Mutational analysis of a nanobody designed against ClpS

The target was the ATP-dependent Clp protease adaptor ClpS from Planctomycetota. Its site comprised an acidic, polar loop and helical surfaces where hydrophobic side chains lay among glutamates.

Target sequence: MSDNAQKGSQQVDTRTEVAVATAPAPEQVEPRHLPQYRVILHNDDNNTFEHVILTIIQLTTLNETDAVQRTIEAHETGCALLLVTHKERAELYVEQFQSASLTVTIEPVE

Starting nanobody (VHH) sequence: QVQLVESGGGLVQVGGSLRLSCVVSGSIFSSSLMGWYRQAPGKRREMVADILSNGNTNYAGSVKGRFTISRDNAKKTSYLQMNNVKPEDTGVYYCRLYYRGQYWGQGTQVTVSS

Predicted starting complex, target first:
């Protein structure tokens, strides 16, 4: 799928660190495969759908439509992919979701 | 026990309007996600619309701008207002409620005719 534009969210930089748009030169011709991790939400029977949906919106850049879809998918199939990111951020998601009483696991994309 | 009962289905002409209702019996309505799904002949059941307890709504692209979901927490009722209906809207419409588990109604038939 060549249409990879995520609608909406670009993270707002903290402080004065603007996104570094380096000068116009494309840096690399060959794509690099960096280790990526899937962040996977698991169903549970204790939390309400609304708690799950709002937590996803609070912790991730998913919009409400996508958060609802992922919450329903997790309930119907047992789990749902939330996003893919690098290892440190994926590990932080596990901790953040656990603090909201939700179960998230990570696995390498490989 | 939670039970969902849909009503309001029937025959409607292309371009016309119809309002579906789903009455929920039980005590968990006020903290629940309510939804409407539909199943056309020969197709899989698909999401049409949903509404959170705070009133936020989501719609399938095929119905956006034509259908409106709403809820009345005092009456424990979810509504699907179907406007400007098209032949592809024909199918069985199911009410769905999510709280900690999920619940389905029995469905109500909507048939769009020219």
């Amino acid at each position: 799928m060549s249409d990879n534009a995520q609608k909406g969210s670009q993270q707002v930089d903290t402080r004065t660190e603007v996104a570094v748009a380096t000068a116009p030169a494309p840096e690399q011709v060959e794509p690099r495969h960096l280790p990526q991790y899937r962040v996977i939400l698991h169903n549970d029977d204790n939390n309400t759908f609304e708690h799950v949906i709002l937590t996803i919106i609070q912790l991730t850049t998913l919009n409400e439509t996508d958060a609802v879809q992922r919450t329903i998918e997790a309930h119907e199939t047992g789990c749902a992919l939330l996003l893919v990111t690098h290892k440190e951020r994926a590990e932080l998601y596990v901790e953040q979701f656990q603090s909201a009483s939700l179960t998230v696991t990570i696995e390498p994309v490989e | 026990q939670v039970q969902l009962v849909e009503s309001g289905g029937g025959l409607v002409q292309v371009g016309g309007s119809l309002r579906l209702s789903c009455v929920v019996s039980g005590s968990i309505f006020s903290s629940s996600l309510m939804g409407w799904y539909r199943q056309a002949p020969g197709k899989r059941r698909e999401m049409v619309a949903d509404i959170l307890s705070n009133g936020n709504t989501n719609y399938a692209g095929s119905v956006k701008g034509r259908f409106t979901i709403s809820r009345d927490n005092a009456k424990k009722t979810s509504y699907l207002q179907m406007n400007n209906v098209k032949p592809e809207d024909t199918g069985v419409y199911y009410c769905r409620l999510y709280y900690r588990g999920q619940y389905w109604g029995q469905g109500t038939q909507v048939t769009v005719s020219s």

All structures and binding outcomes here were computational predictions, and none was measured. Residues are numbered sequentially along each chain, not by an antibody scheme. Mutations always refer to the binder, and each candidate was made from the running best, initially the starting design.

(1) Predicted binding after Ser31Glu/Arg100Glu was worse than that of the running best. In CDR1, Ser31 had grazed target Glu50, while Arg100 in CDR3 had hydrogen-bonded to the backbone of target Asn46 and packed against Asn46 and Thr48. The candidate could not be placed reliably. Repulsion between the added carboxylates and this acidic site was a plausible cause.

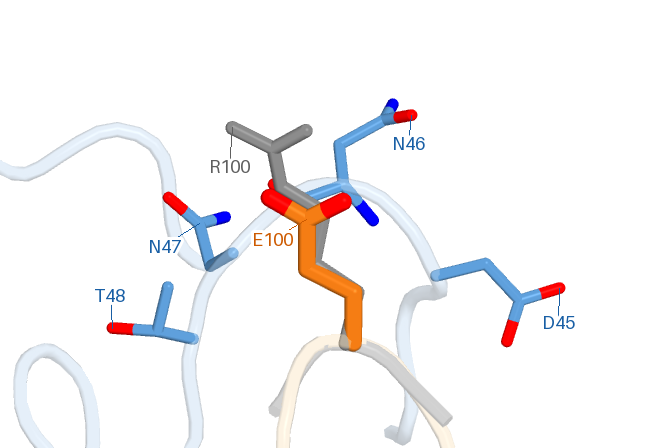
Arg100Glu overlaid on the earlier pose, with the old side chain gray, the new one orange, and target Asp45, Asn46, Asn47 and Thr48 blue. Each close-up shows one of several predicted models, with close polar atoms joined by dashes; the discussion ignores those that don't recur across predictions.

(2) The binder with Asn56Ser/Gln102Phe was expected to bind less avidly than the running best. Asn56 in CDR2 had hydrogen-bonded to and rested against target Glu64, and Gln102 in CDR3 had leaned on target His75. No dependable pose emerged, and this pair alone could not show which mutation was responsible.

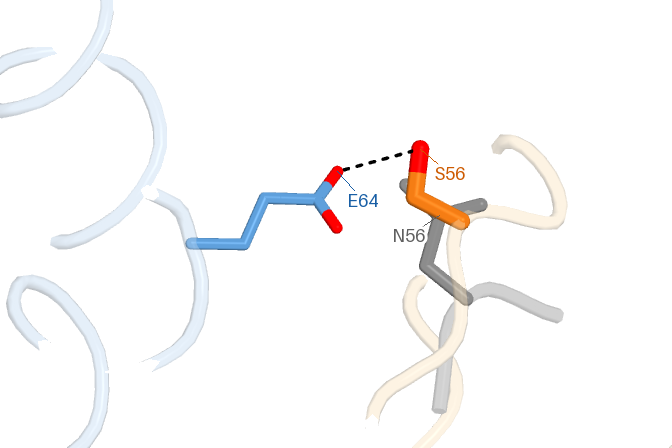
Asn56Ser beside target Glu64.

(3) Computationally, the binder carrying Asp50Tyr/Tyr98Pro bound unfavorably compared with the running best. Asp50 in CDR2 had only brushed target Val68, whereas Tyr98 in CDR3 had covered target Phe49 and Ile72. The new binding mode was uncertain. Proline removed an aromatic ring suited to that hydrophobic patch and may also have distorted the loop.

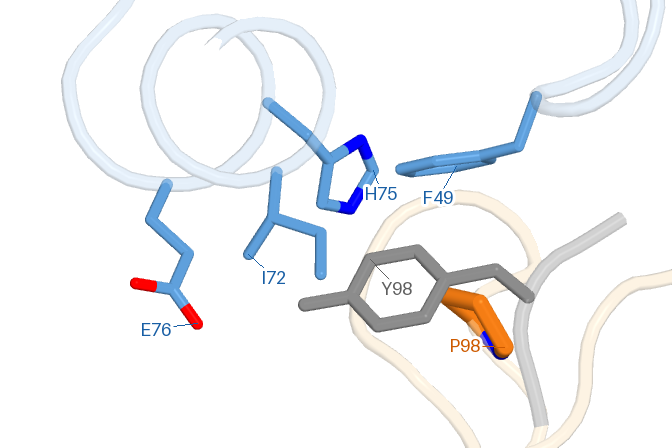
Tyr98Pro overlaid on the earlier pose, with target Phe49, Ile72, His75 and Glu76.

(4) In our computational screen, Arg96Pro/Arg100Gly was predicted to weaken binding. These CDR3 mutations removed both the Arg96 salt bridge to target Glu76 and the Arg100 side chain that had reached target Asn46 and Thr48. The complex could not be modelled with confidence. Lost positive charge and altered backbone flexibility could each have contributed.

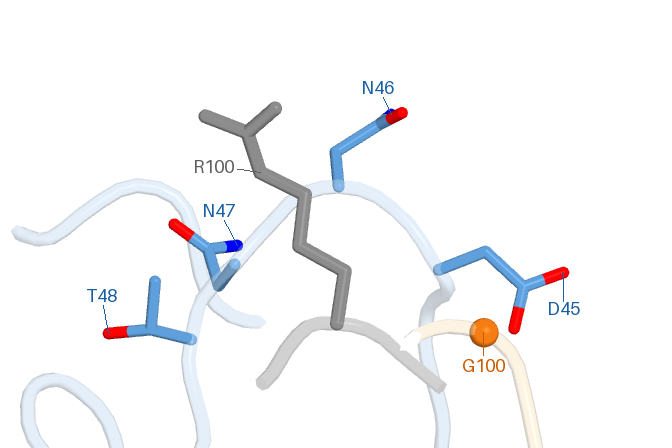
Arg100Gly overlaid on the earlier pose, with the target loop from Asp45 to Thr48.

(5) The Gln102Phe variant lost predicted affinity. Glutamine had packed against target His75, but phenylalanine left the binder without a reliable pose, suggesting that a bulky, nonpolar ring fitted poorly there. This mutation could therefore have accounted for the result of candidate 2.

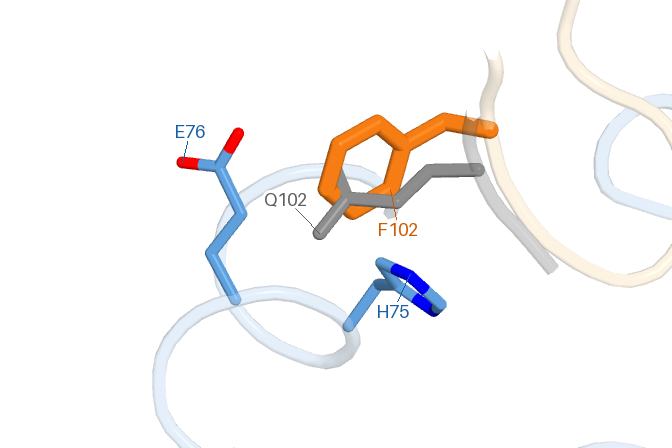
Gln102Phe beside target His75 and Glu76.

(6) The Asn58Gly variant was predicted to bind about as well as the running best. This CDR2 position gave up a hydrogen bond to target Thr65 and only skimmed target Glu64 and Thr65. Binder Asn56 also stopped packing against target Glu64, and binder Asp50 now lay near that like charge. The hydrogen bond appeared dispensable, but the mutation was not kept.

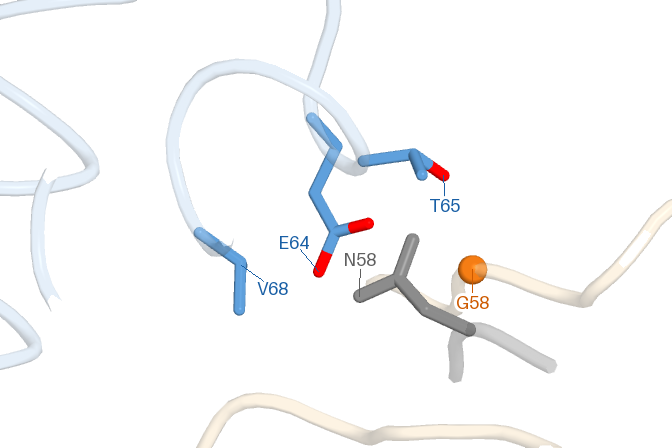
Asn58Gly beside target Glu64, Thr65 and Val68.

(7) Predicted binding after Ser32Ala/Asp50Trp was far better than that of the running best. Position 32 in CDR1 made only marginal contact with target Glu50, before and after. Where Asp50 had scarcely reached target Val68, however, Trp50 packed against both Glu64 and Val68. Added packing and one fewer negative charge probably explained the gain, although neither mutation was tested alone. Both were carried forward.

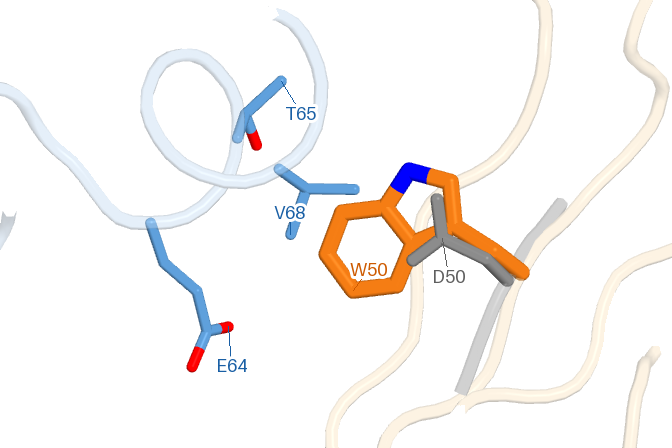
Asp50Trp beside target Glu64, Thr65 and Val68.

(8) The binder with Arg100Val was expected to bind less avidly than the running best. Valine lay against target Asp45, Asn46 and Thr48 but lost the hydrogen bond to the Asn46 backbone, while binder Gln102 gained one to target His75. A short, beta-branched side chain may have followed this loop less well than a longer, more flexible one.

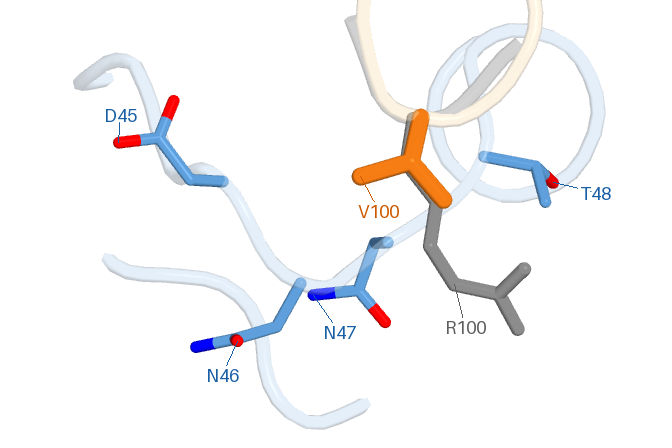
Arg100Val beside the target loop from Asp45 to Thr48.

(9) Computationally, the binder carrying Leu52Tyr/Tyr98Asn bound very unfavorably compared with the running best. Leu52 in CDR2 had rested on target Glu50 and Glu64, and binder Tyr98 on target Phe49 and Ile72. No trustworthy pose was obtained. Crowding at position 52, lost aromatic packing at position 98, or both could have been responsible.

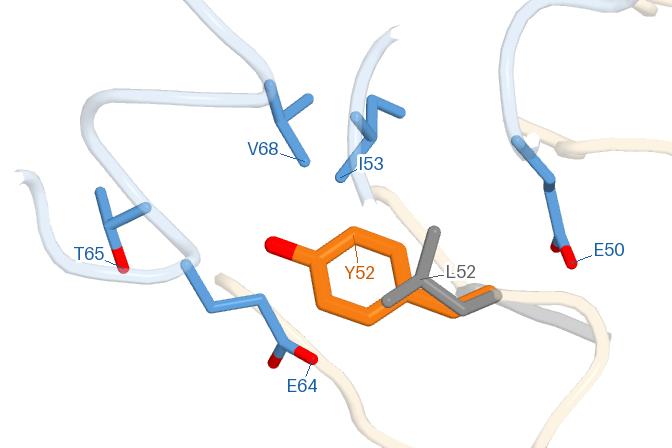
Leu52Tyr overlaid on the earlier pose, with target Glu50, Ile53, Glu64, Thr65 and Val68.

(10) In our screen, Asn56Ser/Gly101Ser was predicted to strengthen binding. Ser56 preserved the hydrogen bond to target Glu64 without asparagine's packing, and position 101 in CDR3 remained at the fringe of target Phe49 and His75. These contacts did not explain the gain. Both mutations entered the running best.

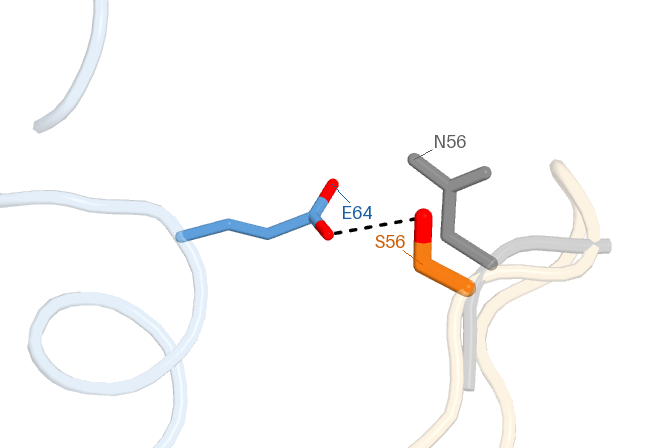
Asn56Ser beside target Glu64.

(11) The Ser53Thr/Tyr98Phe variant lost predicted affinity. Ser53 in CDR2 had hydrogen-bonded to target Glu50 through both backbone and side chain; threonine added packing but lost the backbone bond. Phe98 still covered target Phe49 and Ile72. The lost bond offered one explanation, though a role for the missing tyrosine hydroxyl could not be excluded.

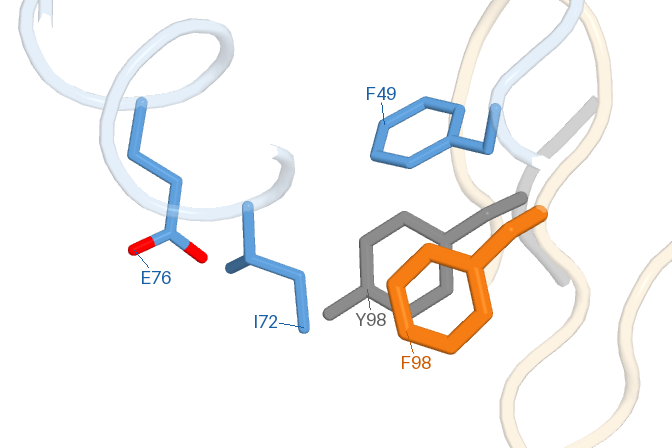
Tyr98Phe beside target Phe49, Ile72 and Glu76.

(12) The Ser53Gly/Tyr99Arg variant was predicted to bind far less avidly than the running best. Gly53 lost the hydrogen bonding to target Glu50 and hardly touched it. In CDR3, Arg99 reproduced tyrosine's packing against target Thr48 and its backbone-to-backbone hydrogen bond with target Phe49. The contacts thus pointed to position 53, without ruling out a cost at position 99.

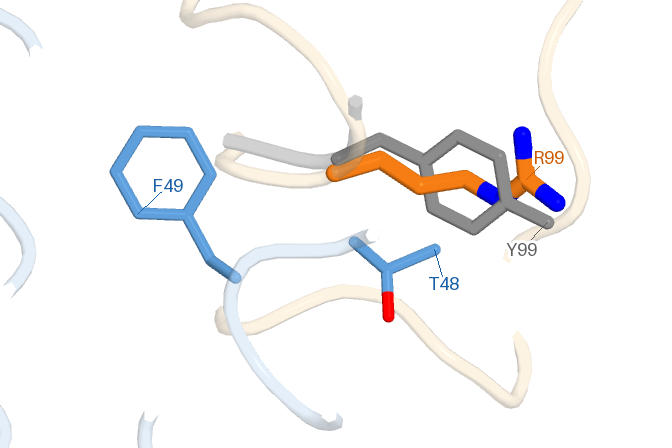
Tyr99Arg beside target Thr48 and Phe49.

(13) Predicted binding after Gln102Ser was far better than that of the running best. Serine maintained the packing against target His75 and added a hydrogen bond to it. Taken with the phenylalanine result, this suggested that a small polar side chain best suited the space beside the histidine. The mutation was carried forward.

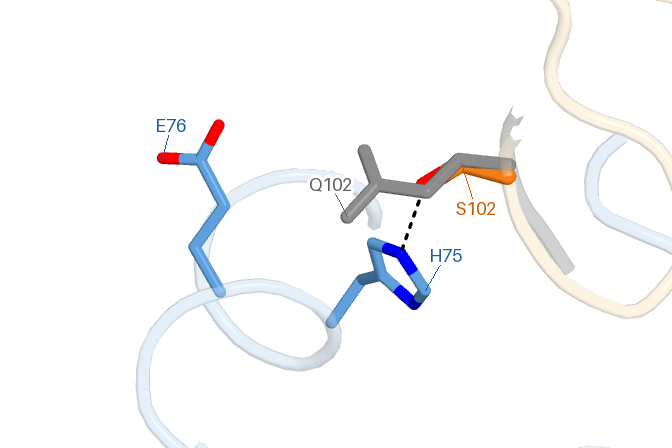
Gln102Ser beside target His75 and Glu76.

(14) The binder with Tyr98Val/Arg100Gly was expected to bind far less avidly than the running best. Tyr98 had by then been contacting target Phe49, Ile72 and His75, while binder Arg100 engaged target Asn46 and Thr48. No reliable placement was found, perhaps because shortening both side chains stripped away much of the CDR3 contact surface.

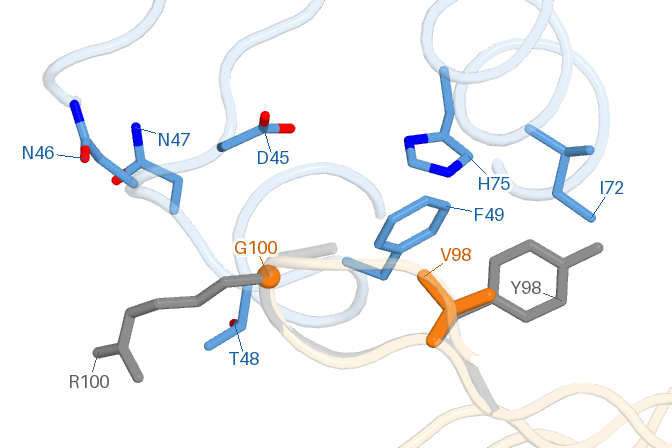
Tyr98Val/Arg100Gly overlaid on the earlier pose, with target Asp45 through Phe49, Ile72 and His75.

(15) Computationally, the binder carrying Asn54Ile/Arg100Leu bound comparably to the running best. Position 54 in CDR2 lost its hydrogen bond to target Glu64, and binder Leu52 ceased packing against target Val68. Leu100 lacked arginine's hydrogen bond but lay along target Asn46, Asn47 and Thr48. Leucine's packing may have offset the losses, and neither hydrogen bond seemed essential. The pair was not retained.

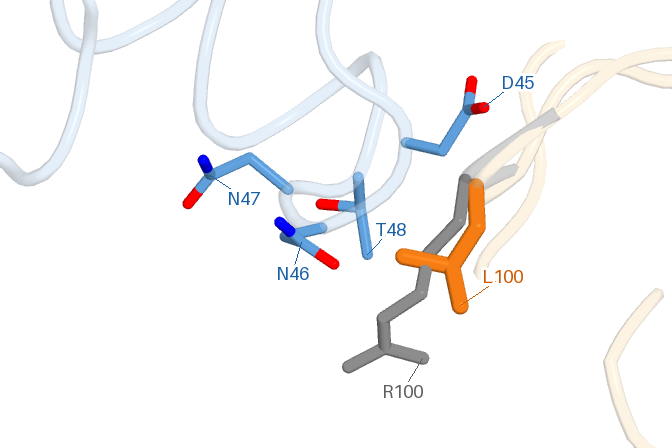
Arg100Leu beside the target loop from Asp45 to Thr48.

(16) In our screen, Ser101Leu was predicted to leave binding about unchanged. Serine had lightly touched target Asp45, Phe49 and His75, whereas leucine packed against Asp45. A hydrocarbon beside a carboxylate presumably offered little, and the running best stood.

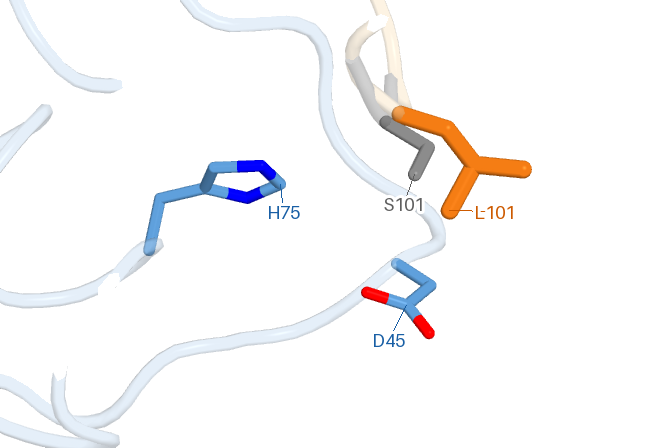
Ser101Leu beside target Asp45 and His75.

The overall best was candidate 13, carrying Ser32Ala/Asp50Trp/Asn56Ser/Gly101Ser/Gln102Ser. Its interface was modelled confidently, and its predicted binding was far better than that of the starting design.

Final sequence: QVQLVESGGGLVQVGGSLRLSCVVSGSIFSSALMGWYRQAPGKRREMVAWILSNGSTNYAGSVKGRFTISRDNAKKTSYLQMNNVKPEDTGVYYCRLYYRSSYWGQGTQVTVSS

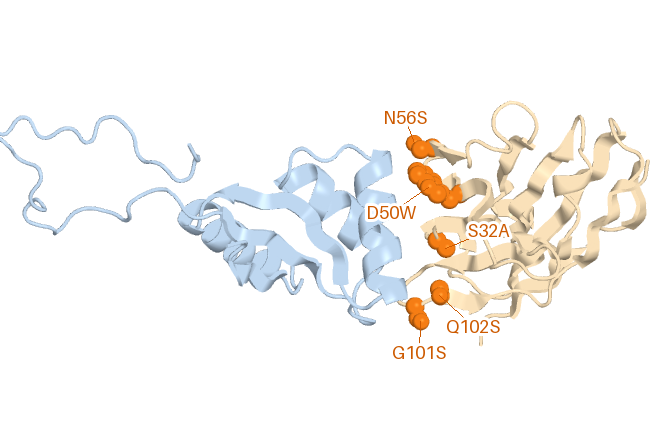
The whole final complex, with the target pale blue, the binder pale orange, and side chains differing from the start as orange spheres.

Overall, the predictions favored hydrophobic packing bordered by small hydrogen-bonding side chains. In CDR2, this meant a large aromatic residue, Trp50, against target Thr65 and Val68, Leu52 against target Glu64 and Val68, and Ser53 and Ser56 bonded to target Glu50 and Glu64, respectively. In CDR3, it meant Arg96 paired with target Glu76, Tyr98 over target Phe49, Ile72 and His75, and the Tyr99 backbone bonded to target Phe49. The clearest preference was for serine at binder position 102, beside target His75. Binder position 100 accepted arginine or apparently leucine, and positions 54, 58 and 101 tolerated change.

The predictions disfavored phenylalanine at binder position 102 and valine at 100. Less certainly, because these mutations came in pairs, they also argued against added acidic residues, proline in CDR3, glycine at 100, a bulkier residue at 52, and replacement of Ser53 or Tyr98.